# Side-chain changes in a minibinder against a phytanoyl-CoA dioxygenase family protein

The target was a phytanoyl-CoA dioxygenase family protein from a Pseudomonadales bacterium, possibly one domain of it.

Target sequence: MPGDNAERRDWHVDLPRLPSNCLVGIQVFTFLSDVVPGGGGTLVVAGSHRLLNNGSRVRSRNIKNRLRRLPYFRELMSRESVDRERFLTEPGTAQDPDEGDVSLQVVELCGQPGDVYLTDMRLLHTLAPNATNEPRVMLTHRFVIEEFAHALWDE

Starting binder (78 residues): MSRYIEFIKRKNGGYIVIISRYVSVENLKALIRAAIKDLEKFKSPPVRKAVENLRRLLEILDEEEKNGRFTLNVRELQ

A model of the two together, with the target as the first chain:
């Protein structure tokens, strides 16, 4: 199949970094069916939301390029990705000017009907479509604090 | 002073939170309430269970706020 080729993933960040380093938005994943490990679920990089919050605005499209300068993300986002399962089992680290050593872990969003994930919209994640012929159904919703909605317009 | 909830995972499922280092509990509650309001429009059993899980999370956050534990960094395993 189509979509089975995991040669390259489109890693994505939904929100910019803002001068204010605070929670301004979440993405909610609601499971309507079982999503098992290895079934093509969304991958997030836990810890990635802590990087690049250094008091300056960084547009979401530029975040990927800045992360790629770090060894962990350079390998993770490589077009020649060799062993994705290693990232799912082995944590990593990255240095941040303000946070110091940041622990990183790729997390696959799996669950049963009725489970929910609440994730910081600054997380690096994949847009991982369902690669099978069977629906693995998740609802996704994004919520942003009204106070900060104006600051997000220039994406 | 920094407050953060970096990671909360319920041992038996239900909800998993991967949240910013700097969290206003008020903002997080507002976001959760918005999610509940939107999701409760759906009648399907999985969504109704998701709403129950989100309501339980609000109760937990109320308890944490009441007990002054807003700066809890939690990493839980299954």
């Amino acid at each position: 199949m189509p979509g089975d080729n995991a040669e390259r993933r489109d890693w994505h960040v939904d929100l910019p970094r803002l001068p204010s380093n605070c929670l301004v938005g979440i993405q909610v994943f609601t499971f309507l069916s079982d999503v098992v490990p290895g079934g093509g679920g969304t991958l997030v990089v836990a810890g990635s939301h802590r990087l690049l919050n250094n008091g300056s605005r960084v547009r979401s499209r530029n975040i990927k390029n800045r992360l790629r300068r770090l060894p962990y993300f350079r390998e993770l986002m490589s077009r020649e990705s060799v062993d994705r399962e290693r990232f799912l089992t082995e944590p990593g680290t990255a240095q941040d000017p303000d946070e110091g050593d940041v622990s990183l872990q790729v997390v696959e969003l799996c669950g049963q009907p009725g489970d929910v994930y609440l994730t910081d919209m600054r997380l690096l994640h994949t847009l991982a479509p369902n690669a099978t012929n069977e629906p693995r159904v998740m609802l996704t919703h994004r919520f942003v604090i009204e106070e900060f909605a104006h600051a997000l317009w220039d994406e | 002073m920094s407050r953060y909830i970096e990671f909360i995972k319920r041992k038996n499922g239900g909800y998993i939170v991967i949240i910013s280092r700097y969290v206003s509990v008020e903002n997080l509650k507002a976001l959760i309430r918005a999610a509940i309001k939107d999701l409760e429009k759906f009648k399907s059993p999985p969504v109704r269970k998701a709403v129950e899980n989100l309501r339980r999370l609000l109760e937990i956050l109320d308890e944490e706020e009441k007990n002054g534990r807003f700066t809890l960094n939690v990493r839980e395993l299954q």

The site centred on the target's strand from Gly114 to Asp120 and a hydrophobic surface including Leu23, Ile26, Leu118 and Phe143. The binder paired its second strand with the target strand and laid two helices alongside it.

No binder was made or tested; all structures and outcomes were computed. Each mutant was built from the best design so far, called the working design, and compared with it.

## 1. Ile19Val, Ala34Gly, Ala50Lys

Relative to the working design, Ile19Val, Ala34Gly and Ala50Lys greatly weakened the predicted association. Binder loop residue Ile19 had made a backbone hydrogen bond to target His49, while the helical Ala34 and Ala50 had rested on target Phe143 and Gly114, respectively. The mutant could not be placed reliably. Glycine may have loosened the first helix, or lysine crowded the target.

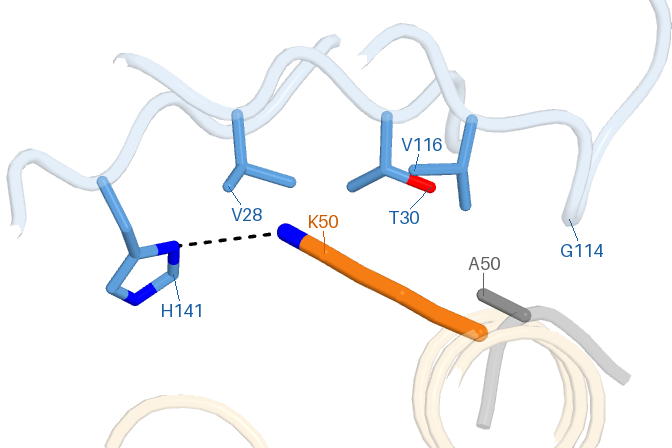
Ala50Lys near target Val28, Thr30, Gly114 and Val116, with the old side chain gray, the new one orange and target residues blue. Throughout, dashed lines are the polar contacts of just the one model drawn; the text counts only contacts that most of the models share.

## 2. Tyr22Val, Asn27Glu, Ala50Thr

With Tyr22Val, Asn27Glu and Ala50Thr applied, predicted binding was sharply reduced. Tyr22, in the binder's third strand, had touched target Asn21 and paired with the Leu23 backbone, and binder Asn27 had met target Ile145. No dependable complex emerged. Threonine suits helices poorly, but its effect could not be separated from the others.

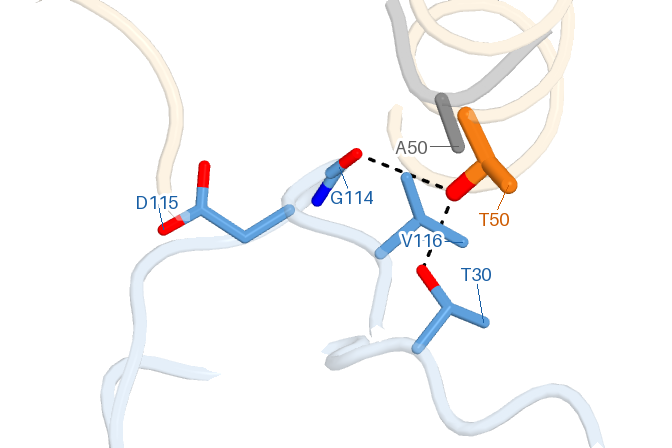
Ala50Thr near target Thr30, Gly114, Asp115 and Val116.

## 3. Glu6Pro, Ile16Pro

Glu6Pro with Ile16Pro was a large predicted regression. Glu6, in the binder's first strand, had formed a salt bridge with target Arg50, and binder Ile16 had paired with the backbone of target Val116 and Leu118. The mutant's position was uncertain. Proline lacks an amide hydrogen and distorts strands, so it probably disrupted the sheet.

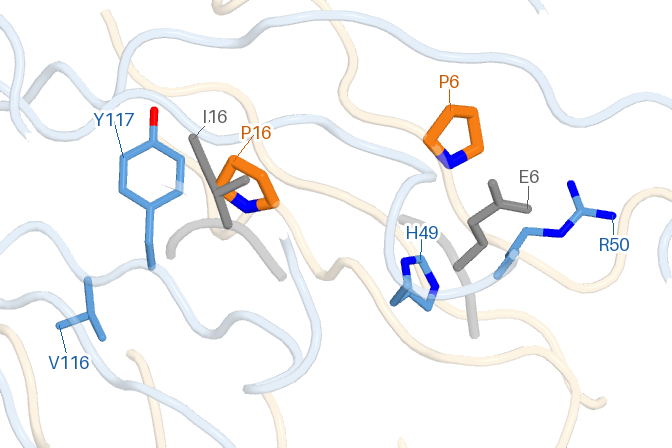
Ile16Pro and Glu6Pro with target His49, Arg50, Val116 and Tyr117.

## 4. Ile19Leu, Asn27Lys, Leu31Val

The affinity of the Ile19Leu, Asn27Lys, Leu31Val mutant was estimated to be far below that of the working design. Leu19 added contact with target Ile26, and Lys27 a salt bridge with target Glu147. However, the shorter Val31, in the first helix, retained target Ile26 and Phe143 while losing Leu23, Val144 and Ile145. Binder Leu28, Asp38 and Leu54 also lost contacts, suggesting that poorer packing outweighed the gains.

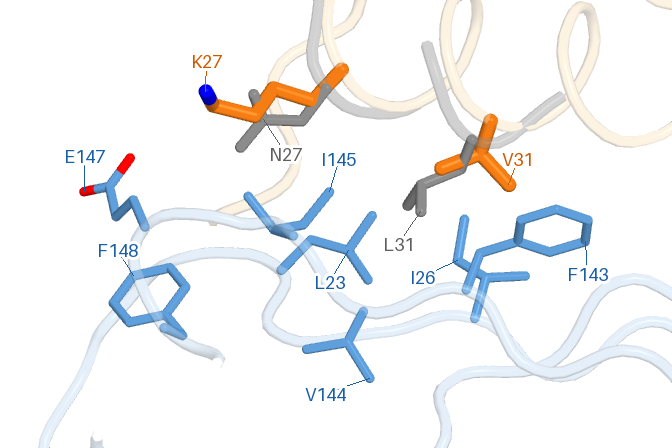
Leu31Val and Asn27Lys with target Leu23, Ile26, Phe143, Ile145 and Glu147.

## 5. Val23Gln, Leu28His

Val23Gln and Leu28His undermined the modelled interaction. In the third strand, Val23 had only grazed target Leu23, whereas glutamine lay against target Cys22 and Leu23 and hydrogen-bonded to the latter's backbone. Binder His28 kept the contact with target Leu23. Burying polar groups against a leucine may have cost more than the new bond returned.

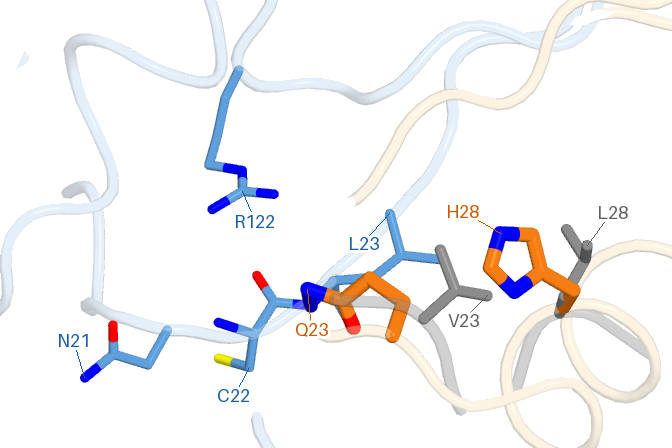
Val23Gln and Leu28His beside target Asn21, Cys22, Leu23 and Arg122.

## 6. Ala30Leu, Leu31Tyr, Ala50Gly

Ala30Leu, Leu31Tyr and Ala50Gly seemed to hurt predicted binding severely. Binder Ala30 had brushed target Ile145, next to the extensive hydrophobic contacts of binder Leu31. No credible arrangement was found. Larger side chains may have crowded the first helix, while glycine may have destabilized the second.

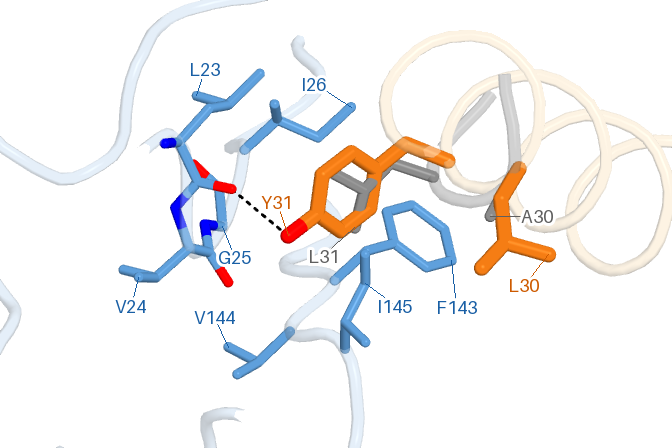
Leu31Tyr and Ala30Leu near target Leu23, Ile26, Phe143 and Ile145.

## 7. Gly14Arg, Ala34Trp

Gly14Arg and Ala34Trp substantially weakened the computed association. In the loop before the second strand, Arg14 kept the backbone pairing with target Val116, replaced a backbone hydrogen bond to Asp115 with a salt bridge, and hydrogen-bonded to Gln112. Trp34 still met target Phe143. These contacts did not explain the loss, although tryptophan may have been too bulky there.

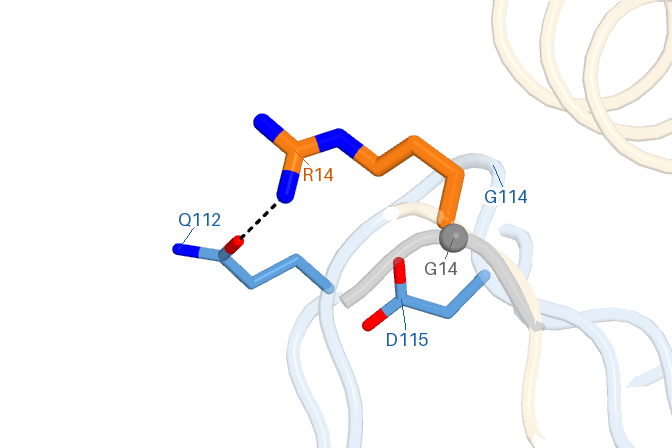
Gly14Arg with target Gln112, Gly114 and Asp115.

## 8. Ile19Thr, Val23Ile, Ala50Arg

With Ile19Thr, Val23Ile and Ala50Arg applied, binding was expected to be much poorer. The former contacts with target His49, Leu23 and Gly114 could not be followed, because the mutant had no reliable placement. The same had happened with lysine, threonine and glycine at binder position 50. This suggested a need for a small, helix-favoring residue, although other changes always accompanied these.

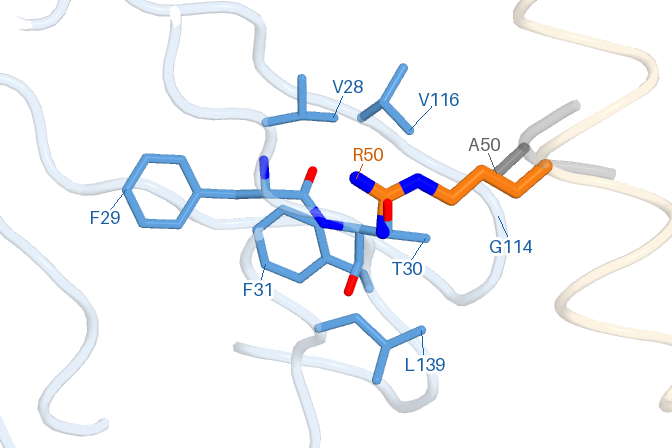
Ala50Arg, with the mutant laid onto the earlier design's pose, near target Val28, Thr30, Gly114 and Val116.

## 9. Tyr15Met, Leu31Tyr

Tyr15Met with Leu31Tyr fell far behind the working design in predicted binding. Met15, in the second strand, sat more firmly on target Val116 than tyrosine had. Tyr31 kept leucine's partners and hydrogen-bonded to the backbone of target Val24, Gly25 and Ile145. Binder Val17, Tyr22 and Val23 gained contacts, while Leu28 and Asp38 lost theirs. The larger ring may have shifted the first helix, but the contacts gave no clear explanation.

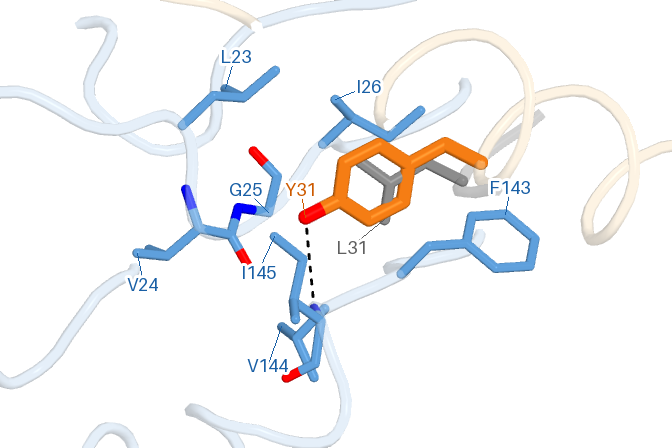
Leu31Tyr among target Leu23, Val24, Gly25, Phe143 and Ile145.

## 10. Ile18Ala, Pro46Asp

The estimated affinity of the Ile18Ala, Pro46Asp mutant was much lower. Ile18, in the second strand, had paired with the backbone of target Leu118 and Asp120 and covered Leu123; alanine kept only faint contacts. In the second helix, Asp46 retained target Pro113 but lost Leu32. Binder Ala50 gained a backbone bond to target Gly114, and Glu6 lost its salt bridge. Weaker strand anchoring was a plausible cause.

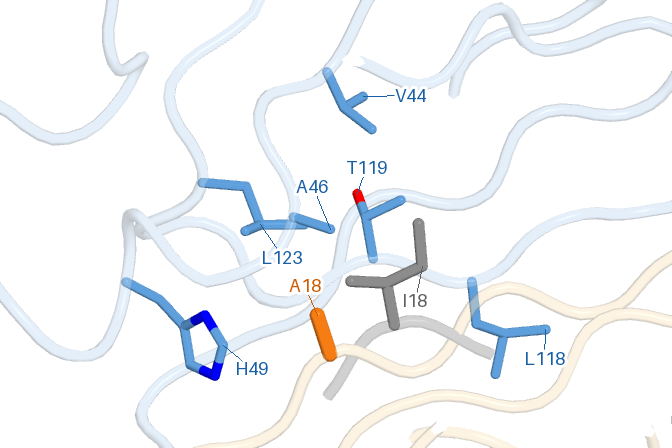
Ile18Ala with target Ala46, His49, Leu118 and Leu123.

## 11. Tyr15Val, Asp38Glu

Tyr15Val and Asp38Glu reinforced the modelled interaction. Tyr15 had hardly reached target Val116, whereas valine settled against Leu118. Glu38, in the first helix, kept aspartate's contact with target Phe143. Binder Val23 and Phe42 gained contacts with target Leu23 and Leu139, respectively, although Glu6 and Arg21 lost their salt bridges and Leu54 left target Val116. Valine favors strands and glutamate suits helices better than aspartate, so either may have helped. Both changes were carried forward.

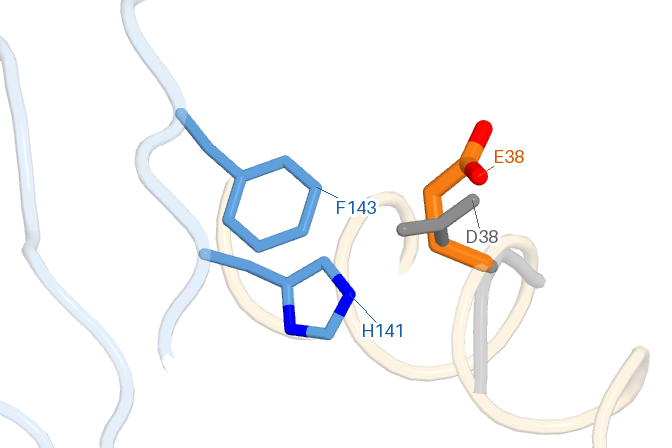
Asp38Glu beside target His141 and Phe143.

## 12. Gly14Pro, Ile16Lys, Leu28Phe

Gly14Pro, Ile16Lys and Leu28Phe seemed to help predicted binding. Pro14 lost the bond to target Asp115 but still paired with Val116. Lys16 preserved isoleucine's backbone bonds and its contact with target Tyr117. Leu28 had by then only skimmed target Leu23, whereas phenylalanine engaged both Leu23 and Leu118. Binder Leu77 also reached target Gln105. Fuller hydrophobic packing or a stiffer loop may have contributed, and all three changes entered the working design.

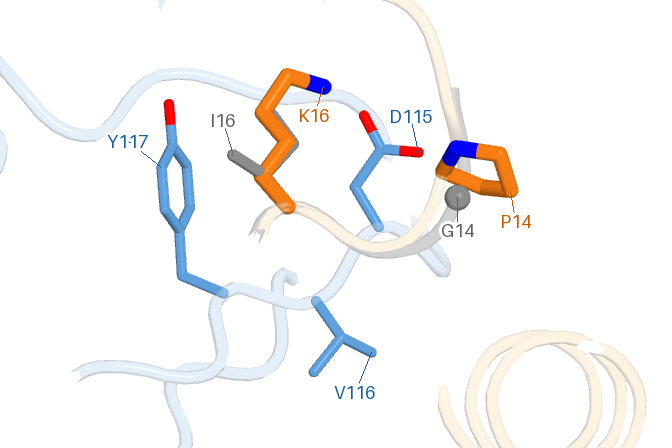
Ile16Lys and Gly14Pro along target Asp115, Val116 and Tyr117.

## 13. Lys9Val, Val17Trp, Val47Met

Relative to the working design, Lys9Val, Val17Trp and Val47Met weakened the predicted association. Binder loop position 9 had no lasting target contact with either residue, and Trp17 met target Leu118 as valine had. In the second helix, Met47 firmed up marginal contacts with target Leu32 and Leu139 and added Thr30. Binder Leu39 gained target His141, but Phe42 lost Leu139. The extra bulk may have displaced existing packing.

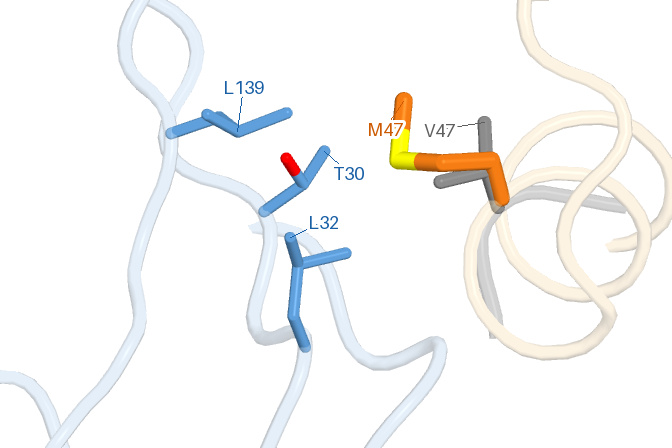
Val47Met with target Thr30, Leu32 and Leu139.

## 14. Ile18Arg, Ile19Gly

With Ile18Arg and Ile19Gly applied, predicted binding was greatly reduced. Ile18 had lain against target Ala46, Tyr117 and Leu123 while pairing with the target strand. Arginine lost all of this and approached the like-charged target Arg50. Gly19 gave up contacts with target Leu23, His49 and Asp120. The binder shifted and its Leu77 left target Gln105, consistent with the loss of a hydrophobic anchor.

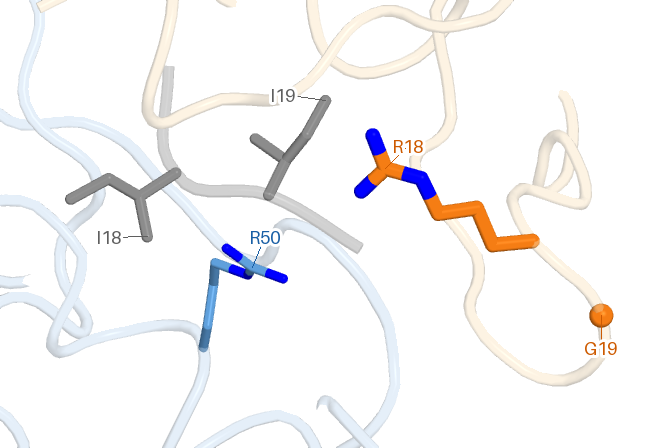
Ile18Arg and Ile19Gly near target Arg50, with the old binder laid onto the new pose.

## 15. Lys9Arg, Leu77Phe

Lys9Arg with Leu77Phe left predicted binding essentially unchanged. Arg9 made a glancing contact with target Val107 that lysine had lacked. Near the binder's C-terminus, Phe77 kept target Gln105 and exchanged Ala46 for Val107. These peripheral swaps apparently evened out, and neither was kept.

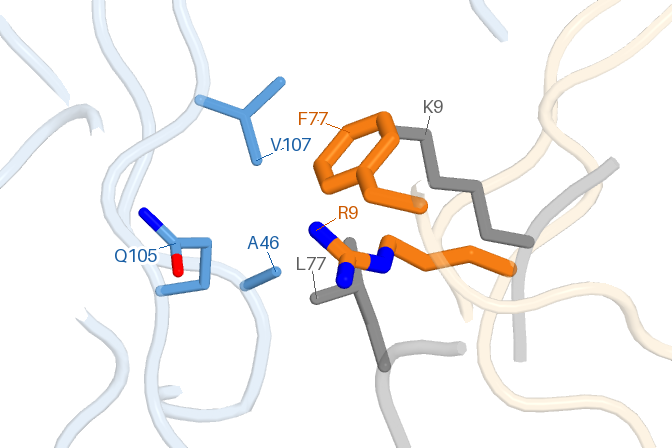
Leu77Phe and Lys9Arg near target Ala46, Gln105 and Val107, with the old binder laid onto the new pose.

## 16. Lys16Pro, Ile19Leu, Gln78Asp

The affinity of the Lys16Pro, Ile19Leu, Gln78Asp mutant was estimated to be far lower. Pro16 kept its backbone bond to target Leu118, but both it and binder Pro14 lost their pairing with Val116. Leu19 retained target Leu23 and His49 but lost Asp120, and terminal position 78 remained without a stable partner. Binder Ser20 gained a bond to target His49, while Ile18 lost Tyr117. As in mutant 3, proline probably disrupted the strand pairing.

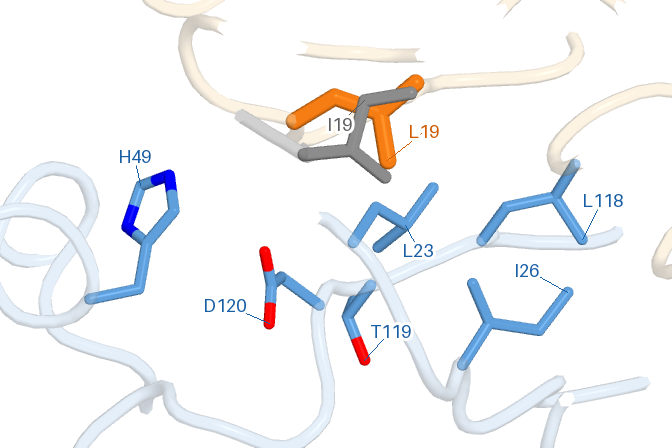
Ile19Leu with target Leu23, Ile26, His49 and Asp120.

## Final design and requirements of the site

The best design was mutant 12, carrying Gly14Pro, Tyr15Val, Ile16Lys, Leu28Phe and Asp38Glu. Its interface was modelled with confidence, and its predicted binding far exceeded that of the starting binder.

Final sequence: MSRYIEFIKRKNGPVKVIISRYVSVENFKALIRAAIKELEKFKSPPVRKAVENLRRLLEILDEEEKNGRFTLNVRELQ

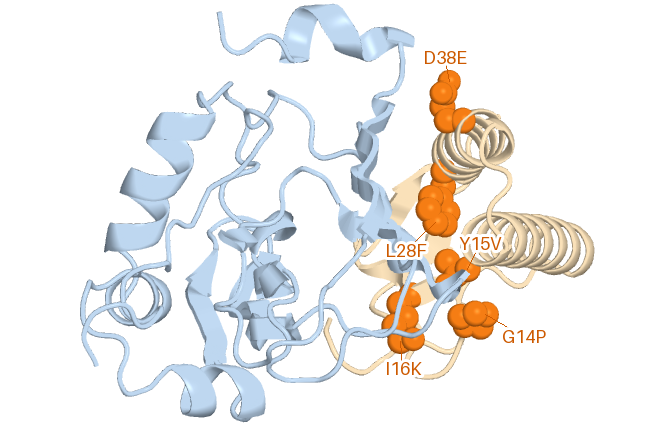
The final complex, with the target pale blue, the binder pale orange and side chains that differ from the start as orange spheres.

Because changes always came in groups, individual preferences remained inferences. The predictions favored unbroken backbone pairing from binder positions 14 to 18 with target Val116, Leu118 and Asp120, continued by hydrogen bonds from binder Ser20 to target Asp120 and Arg122. Binder position 16 accepted isoleucine or lysine, and the best design had valine at 15 and 17 and isoleucine at 18 and 19.

Beside the strand, the predictions favored well-fitted hydrophobic side chains: binder Phe28 against target Leu23 and Leu118, and binder Leu31 among target Leu23, Ile26, Phe143 and Ile145. Small alanines appeared to suit binder position 34, facing target Phe143, and position 50, facing target Gly114.

The predictions argued against proline at binder position 16, small or charged residues at 18, valine or tyrosine at 31, tryptophan at 17 or 34, and polar residues against target Leu23. Added salt bridges and hydrogen bonds did not by themselves signal better predicted binding.